# Predicted effects of mutations in an antibody Fv directed at a tail protein

The target was the tail protein of Ligilactobacillus salivarius.

Target sequence: MNSLIKLTDEAKKALQGIGLSVQDFTDKSGKMKSISDIFEMLNSHTKDMTKTQKGVLFNTLFGTTG

Starting Fv, numbered sequentially along each chain: VH: QVQLQESGPGLVKPSETLSLTCTVSGGSISDRYYAWGWIRQPPGKGLEWIGSIDSSGSTYYNPSLKSRVTISVDTSKNQFSLKMNSMTAADTAVYYCARVLLRYYDSSGRRHLSRFQYWGQGTLVTVSS VL: QSALTQPPSVSGAPGQRVAISCTGSSANIGAGSFVHWYQQLPRTAPKLLIYGNTLRRSGVPDRFSGSQSGTSASLVITGLQPEDEADYFCQSFDNSLRALVFGTGTKVTVL

Here is the predicted structure of the unmutated complex.
């Protein structure tokens, strides 16, 4: 699955608001970070968020994958 | 929950070196997404960033203070420290330690410091002869 | 030579609106560096209030809002309350200095 991170304009704007960019999801070699690394990064940048803000962010990034 | 606590002397003589330590609890000082910083505030005045150190050991110093400042980390004690040489009366201030959120590694490997998420309660340092 | 300049004070009656400007330059806010805002109540450490120009930290009332345009940013408090009386600081990154910089600070007085 590569729908883990949706790289829409909406997702890019949401990331910028918490101090991240699309480039933060890849390592120095340009490969996608591991799922655990991505969630560790997101956890560090969402600690200041409300529950509502987190829910909107995660839905924007991951969507409803069911 | 991450908590930070400053410790060190409250009184320093002119020309001597200030040495402060910040003890971090509820989180690891080695976390790669954070840096650890020192900020000071002279009584009744504004905030001045002194410098920061990240998990790789890279240091970032305010250019106005760089010649007098050393920040280091002791991972075994989950602590980071500030040394500031040649103290004067103008250095009298409340000194805060804080956790700084790193922003990202860009394609050139450069890190960008962002915001101060958690602050210690501060410690007053008076420079008096 | 503050990289970010704020008015020294603003005041308002309870229920009113106050705005605090943070004037920067092309080296910081104008270069796309985010603006963060801190509230400092008397004799306490600063606390992060607004981050990423516009986002309220968890627990911050919605009467606080932030914005950015050009080389400047603004913090607005609507429905001013007595407990909002504090010092407010903006903060960003300055690309010329390669340093974190704080604004000069604004005292909000509730009349």
């Amino acid at each position: 699955m590569n729908s883990l991170i949706k790289l829409t304009d909406e997702a890019k704007k949401a990331l910028q608001g918490i101090g991240l960019s699309v480039q933060d999801f890849t390592d120095k070699s340009g490969k996608m970070k591991s799922i655990s690394d991505i969630f560790e990064m997101l956890n560090s940048h969402t600690k200041d968020m409300t529950k509502t803000q987190k829910g909107v962010l995660f839905n924007t990034l991951f969507g409803t994958t069911g | 929950q991450v908590q930070l606590q400053e410790s060190g002397p409250g009184l320093v003589k002119p020309s001597e070196t200030l040495s402060l330590t910040c003890t971090v609890s509820g989180g690891s000082i080695s976390d790669r997404y954070y840096a650890w910083g020192w900020i000071r505030q002279p009584p009744g005045k504004g905030l001045e960033w002194i410098g920061s150190i990240d998990s790789s050991g890279s240091t970032y110093y305010n250019p106005s203070l760089k010649s007098r400042v050393t920040i280091s980390v002791d991972t075994s004690k989950n602590q980071f420290s500030l040394k500031m040489n040649s103290m004067t009366a103008a250095d009298t201030a409340v000194y805060y330690c804080a956790r700084v959120l790193l922003r990202y590694y860009d394609s050139s490997g450069r890190r960008h410091l962002s915001r101060f998420q958690y602050w210690g309660q501060g410690t007053l340092v008076t420079v008096s002869s | 030579q503050s990289a970010l300049t704020q008015p020294p004070s603003v005041s308002g009656a309870p229920g009113q609106r106050v705005a605090i400007s943070c004037t920067g330059s092309s080296a910081n806010i104008g270069a796309g560096s985010f603006v963060h805002w801190y509230q400092q109540l008397p004799r306490t450490a600063p606390k992060l209030l607004i981050y990423g120009n516009t986002l309220r930290r968890s627990g911050v009332p919605d009467r606080f809002s932030g914005s950015q345009s050009g080389t400047s940013a603004s913090l607005v408090i609507t429905g001013l309350q007595p407990e909002d009386e504090a010092d407010y600081f903006c903060q960003s990154f300055d690309n010329s200095l390669r340093a974190l910089v704080f604004g000069t600070g604004t005292k909000v007085t509730v009349l």

All structures and outcomes described here were computed, and none rests on a measurement.

## 1. VH Arg32 to Ser, Tyr33 to Asn and Arg103 to Lys

Mutating VH Arg32 to Ser and Tyr33 to Asn in CDR-H1, with Arg103 to Lys in CDR-H3, was predicted to impair binding. The variant gave up a positive charge and an aromatic ring, but neither it nor the starting design could be placed reliably on the target, so no contact explained the result. The starting design remained the parent sequence, the best design so far and the basis for the next variant.

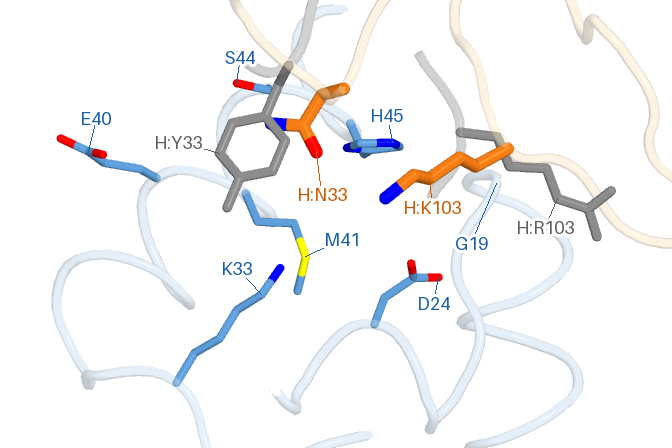
VH Tyr33 to Asn and Arg103 to Lys are shown with target Gly19, Asp24, Met41, Ser44 and His45, with old side chains gray, new ones orange and target residues blue. Throughout, dashed lines are the polar contacts of just the one model drawn; the text goes by what most predictions agree on, which may be fewer bonds.

## 2. VH Leu102 to Tyr and Arg115 to Thr; VL Phe34 to Asn

With VH Leu102 to Tyr and Arg115 to Thr in CDR-H3, and VL Phe34 to Asn in CDR-L1, predicted affinity fell. The first mutation added bulk, and the others introduced smaller, uncharged polar groups. The binding mode remained unresolved, and the variant was dropped.

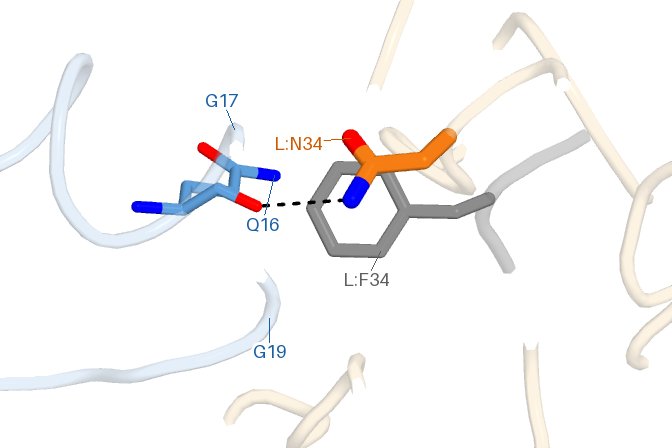
VL Phe34 to Asn is shown with target Gln16, Gly17 and Gly19.

## 3. VH Arg103 to Tyr and Arg115 to Thr; VL Phe34 to Asn

Combining VH Arg103 to Tyr with VH Arg115 to Thr and VL Phe34 to Asn was expected to hurt, and the parent sequence was kept. CDR-H3 lost two positive charges. The mutations shared with the previous variant may have caused both declines, but neither was isolated and no dependable structure emerged.

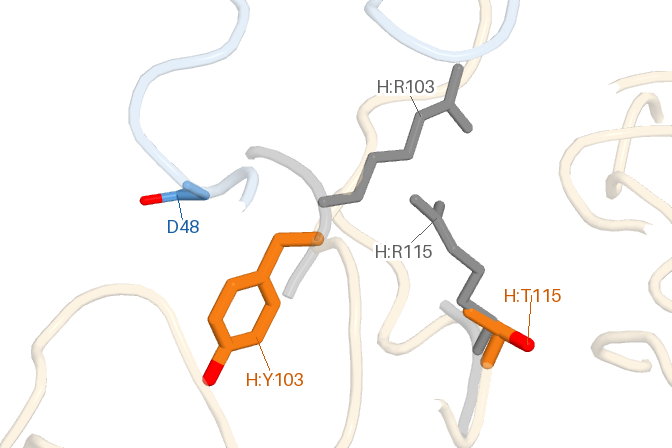
VH Arg103 to Tyr and Arg115 to Thr appear with target Asp48, the old binder superposed on the new pose.

## 4. VH Tyr105 to Leu and Gln117 to Arg; VL Arg57 to Gly

VH Tyr105 to Leu and Gln117 to Arg in CDR-H3, together with VL Arg57 to Gly in CDR-L2, were computed to be unfavorable. They removed a ring and in effect moved a positive charge between loops. The complex was too uncertain to suggest a cause, and none was retained.

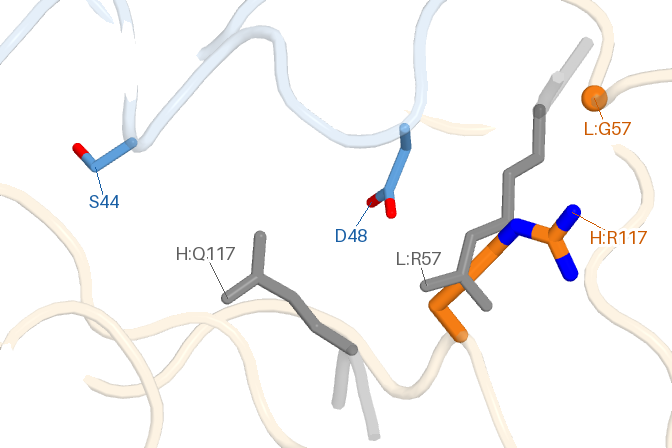
VH Gln117 to Arg and VL Arg57 to Gly are drawn with target Ser44 and Asp48.

## 5. VH Asp106 to Asn and Arg115 to Lys; VL Phe34 to His

After VH Asp106 to Asn and Arg115 to Lys in CDR-H3, and VL Phe34 to His, predicted affinity decreased. Each mutation roughly preserved shape or charge, although the first neutralized an acid. With the orientation of the Fv still in doubt, the decline went unexplained, and the parent sequence stood.

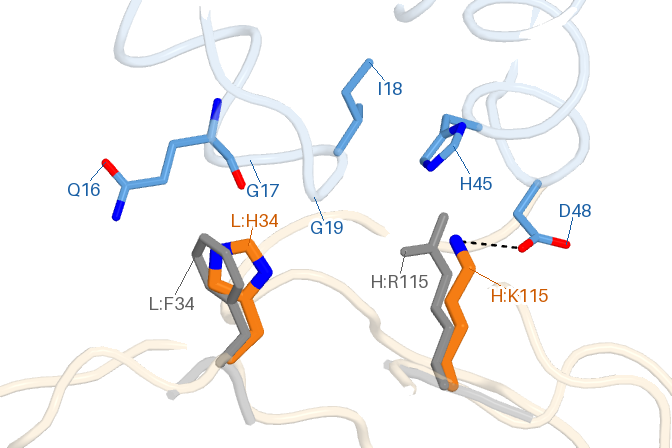
VL Phe34 to His and VH Arg115 to Lys are shown with target Gln16, Ile18, His45 and Asp48.

## 6. VH Arg103 to Ser and Ser107 to Ala; VL Arg57 to Lys

VH Arg103 to Ser and Ser107 to Ala, with VL Arg57 to Lys, left predicted affinity about the same. Trimming a charge and a hydroxyl from CDR-H3 while keeping the CDR-L2 charge produced no convincing complex. The mutations were not carried forward.

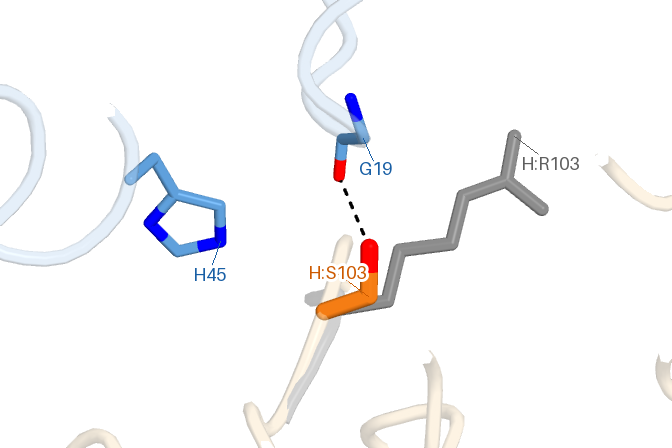
VH Arg103 to Ser is drawn with target Gly19 and His45.

## 7. VH His112 to Arg; VL Phe34 to Thr and Leu55 to Tyr

The variant carrying VH His112 to Arg in CDR-H3, VL Phe34 to Thr in CDR-L1 and VL Leu55 to Tyr in CDR-L2 was predicted to improve binding. It became the parent sequence and was the first with a credible binding mode.

VL Tyr55 lay against target Gly17, Ile18, Met49 and Gln53, and VL Thr34 rested on target Gln16, while VH Arg112 made no consistent contact. A broad ring plausibly suited the surface formed by a helical glycine and neighboring hydrophobic side chains, although this variant alone could not apportion the gain.

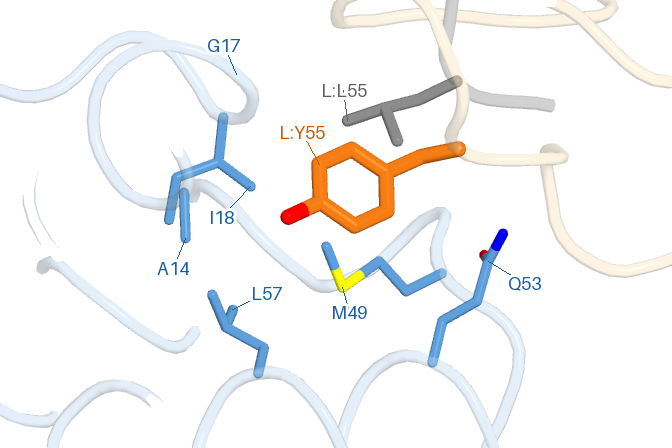
VL Leu55 to Tyr is shown with target Gly17, Ile18, Met49 and Gln53.

## 8. VL Tyr51 to Asp, Tyr55 to Gln and Arg56 to Asn

When VL Tyr51 to Asp in the framework accompanied Tyr55 to Gln and Arg56 to Asn in CDR-L2, predicted affinity fell sharply. VL Tyr51 had lain against target Asp48 and Met49, hydrogen bonding to the former and to the backbone of the latter. VL Tyr55 had covered the adjoining patch, and the VL Arg56 backbone had hydrogen bonded to target Gln53.

The variant could no longer be positioned with confidence and was discarded. Losing both rings and bringing a negative charge near target Asp48 were likely causes, but could not be separated.

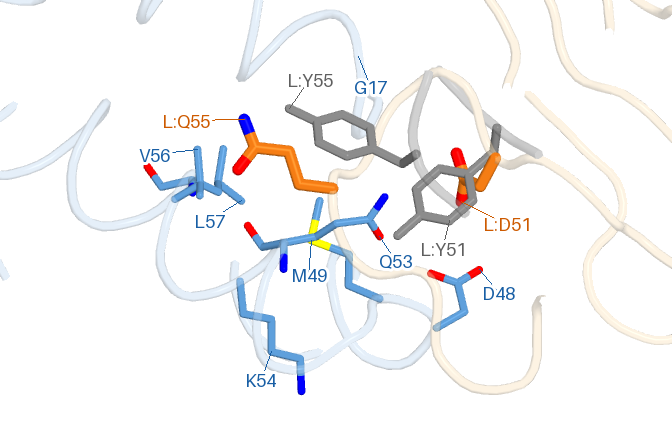
VL Tyr55 to Gln and Tyr51 to Asp appear with target Gly17, Asp48, Met49 and Gln53, the variant superposed on the earlier pose.

## 9. VH Ser107 to Tyr

VH Ser107 to Tyr in CDR-H3 was expected neither to help nor to hurt. The serine had no persistent partner, and the much larger tyrosine only grazed target Gln23, which suggested a peripheral position. Serine was kept.

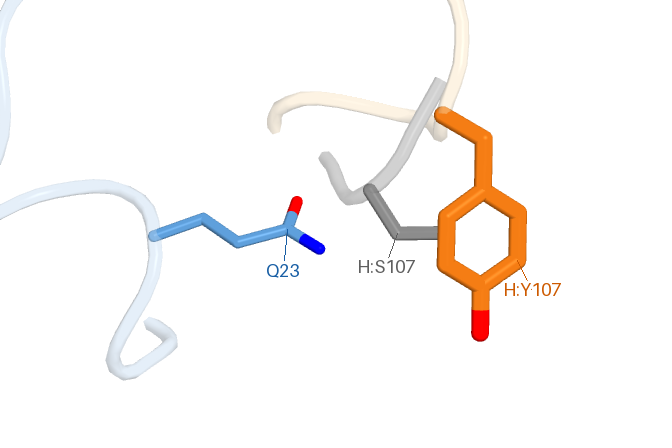
VH Ser107 to Tyr appears with target Gln23, the old binder superposed on the new pose.

## 10. VH Leu102 to Gly

VH Leu102 to Gly in CDR-H3 was predicted to improve binding greatly and entered the parent sequence. The leucine backbone had hydrogen bonded to target His45, whereas glycine only brushed target Ile18, Gly19 and His45. Nearby, VH Arg103 exchanged its packing against target Gly19 for a hydrogen bond between their backbones, and VH Tyr105 came to rest on target Gln23.

Glycine has no side chain and allows unusual backbone angles, so the gain probably came from letting the surrounding loop fit more closely.

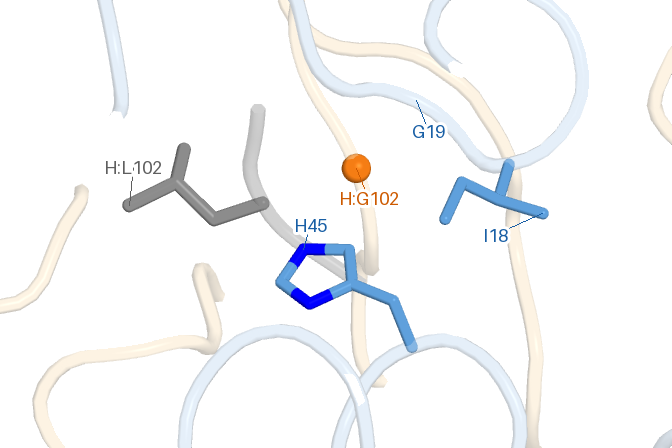
VH Leu102 to Gly is drawn with target Ile18, Gly19 and His45.

## 11. VH Tyr104 to Asp

VH Tyr104 to Asp in CDR-H3 was computed to be roughly neutral and was not adopted. Neither residue engaged the target consistently, which may explain why exchanging a ring for a short acid mattered so little.

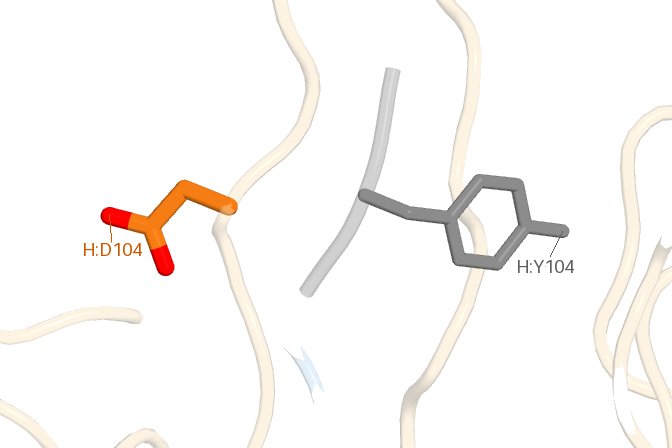
VH Tyr104 to Asp is shown with the old binder superposed on the new pose and no target residue near enough to draw.

## 12. VH Val100 to Gly and Arg110 to Tyr; VL Arg56 to Gln

With VH Val100 to Gly and Arg110 to Tyr in CDR-H3, and VL Arg56 to Gln in CDR-L2, predicted affinity rose. VH Tyr110 hydrogen bonded to target Asp24, where the arginine had found no stable partner, and the unchanged VH Arg115 gained a salt bridge to target Asp48. VH position 100 made no lasting contact before or after. VL Gln56 kept the hydrogen bond to target Gln53, which used its backbone.

The new polar contacts could account for the rise, though no single mutation could be credited. All three joined the parent sequence.

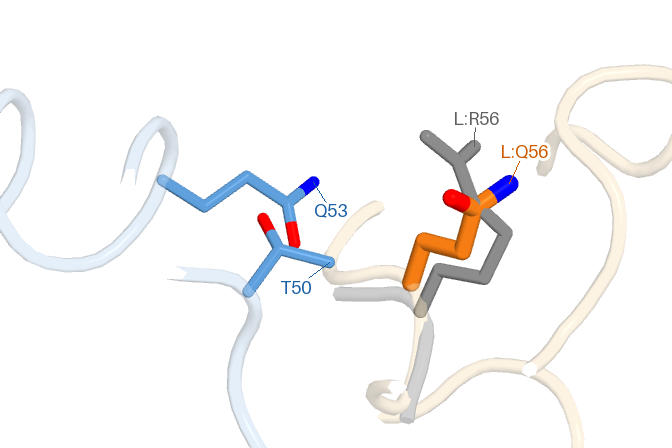
VL Arg56 to Gln is shown with target Thr50 and Gln53.

## 13. VL Tyr55 to Ser

VL Tyr55 to Ser was computed to be strongly unfavorable. Tyrosine had covered target Gly17, Ile18 and Met49, but serine held none of them, and the Fv shifted. VL Tyr51 lost its hydrogen bond to target Asp48, and VH Tyr33 left target Ser44 and His45.

New packing of VH Arg32 against target Glu40 and VH Tyr34 against target Ser44, plus a hydrogen bond from VH Gln117 to that serine's backbone, evidently did not compensate. The tyrosine appeared to anchor the wider interface and was retained.

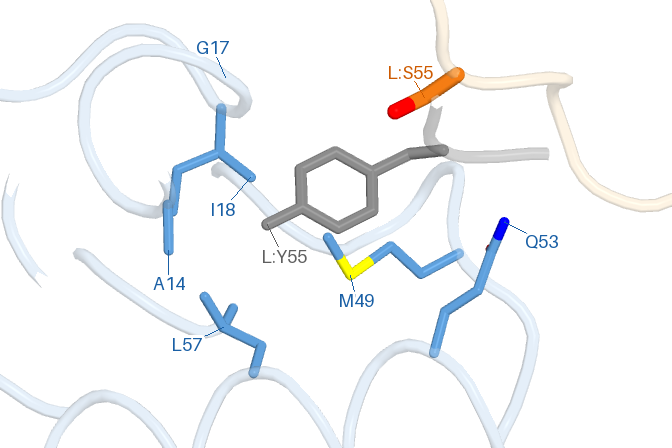
VL Tyr55 to Ser is drawn with target Gly17, Ile18, Met49 and Gln53.

## 14. VL Tyr55 to Leu

VL Tyr55 to Leu, which restored the starting residue, was predicted to impair binding, though less severely than serine. Leucine only skimmed target Gly17, Ile18, Met49 and Gln53, and VL Tyr51 lost both its hydrogen bond to target Asp48 and its packing against target Met49. Hydrophobicity alone thus seemed insufficient without the reach and flat face of the ring. The parent sequence kept tyrosine.

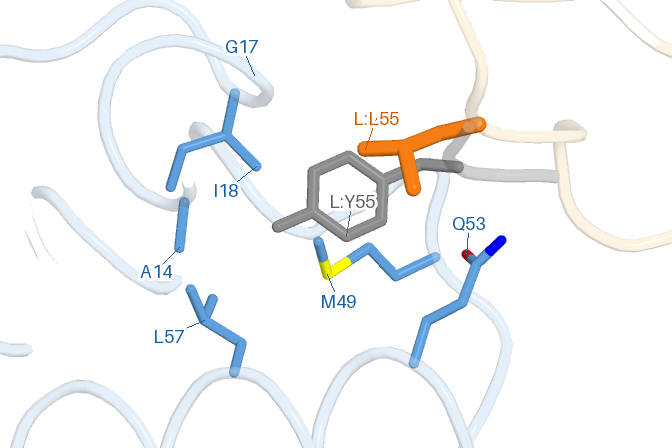
VL Tyr55 to Leu is shown with target Gly17, Ile18, Met49 and Gln53.

## 15. VH Arg112 to Asn

After VH Arg112 to Asn in CDR-H3, predicted affinity was essentially unchanged. In the parent sequence the arginine by now formed a salt bridge with target Asp24. Asparagine lost it, while VH Tyr104 gained packing against target Ser21. Either the bridge contributed little or the new contact offset its loss. Arginine stayed.

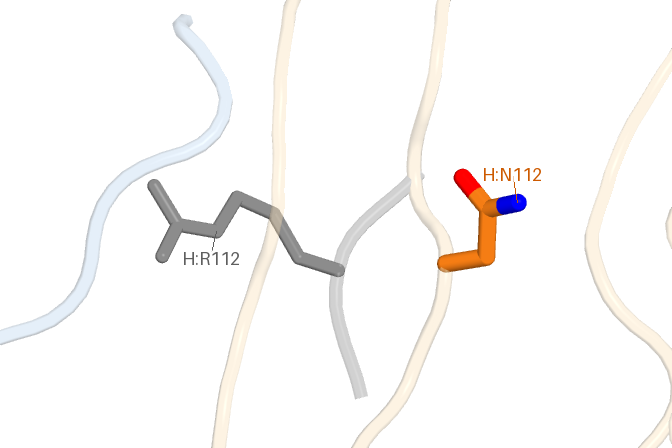
VH Arg112 to Asn appears with the old binder superposed on the new pose and no target residue within drawing range.

## 16. VH Leu113 to Met

VH Leu113 to Met in CDR-H3 was predicted to have little effect on binding. One hydrophobic side chain replaced another, neither in regular contact with the target, and the parent sequence was left as it was.

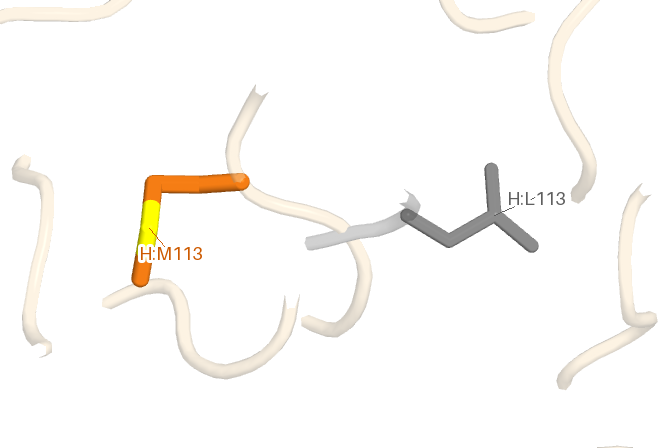
VH Leu113 to Met is shown with the old binder superposed on the new pose and no target residue close enough to include.

## The final design and what the predictions favored

Variant 12 was the best overall, with a predicted affinity far above that of the starting design and an interface modelled with moderate confidence. It carried VH Val100 to Gly, Leu102 to Gly, Arg110 to Tyr and His112 to Arg, with VL Phe34 to Thr, Leu55 to Tyr and Arg56 to Gln.

Final sequence: VH: QVQLQESGPGLVKPSETLSLTCTVSGGSISDRYYAWGWIRQPPGKGLEWIGSIDSSGSTYYNPSLKSRVTISVDTSKNQFSLKMNSMTAADTAVYYCARGLGRYYDSSGYRRLSRFQYWGQGTLVTVSS VL: QSALTQPPSVSGAPGQRVAISCTGSSANIGAGSTVHWYQQLPRTAPKLLIYGNTYQRSGVPDRFSGSQSGTSASLVITGLQPEDEADYFCQSFDNSLRALVFGTGTKVTVL

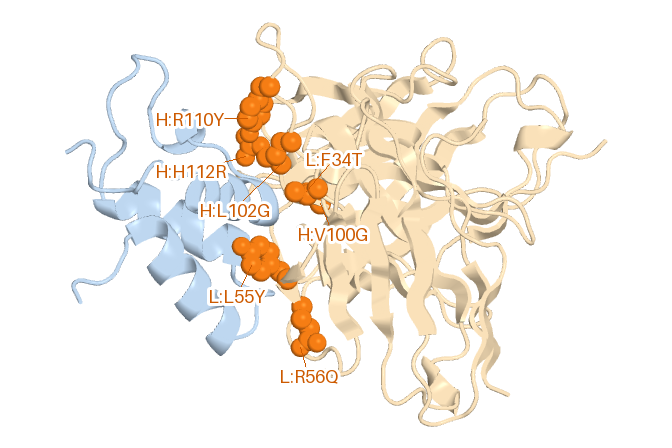
The whole final complex is shown with the target pale blue, the binder pale orange and side chains that differ from the start as orange spheres.

The predictions most clearly favored tyrosine at VL 55, covering target Gly17, Ile18 and Met49, and glycine at VH 102, where flexibility or small size seemed to help CDR-H3 fit. Single mutations supported both preferences.

The remaining preferences were inferred from modelled contacts and combined mutations. Target Asp48 drew hydrogen bond donors and positive charge, supplied by VL Tyr51, VH Gln117 and VH Arg115. VH Arg32 paired with target Asp37 and Glu40, and the ring of VH Tyr33 lay across target Met41, Ser44 and His45. VL Thr34 met target Gln16, and VH Tyr110 hydrogen bonded to target Asp24. CDR-L2 also held target Gln53 and Asp48 through backbone hydrogen bonds, suggesting that its shape was worth preserving.

VH positions 104, 107, 112 and 113 tolerated the mutations tried, without predicted gain from any made singly. The predictions argued against small or aliphatic residues at VL 55 and bulk at VH 102 and, less directly, against replacing VL Tyr51, VH Arg32, VH Tyr33 or VH Arg115.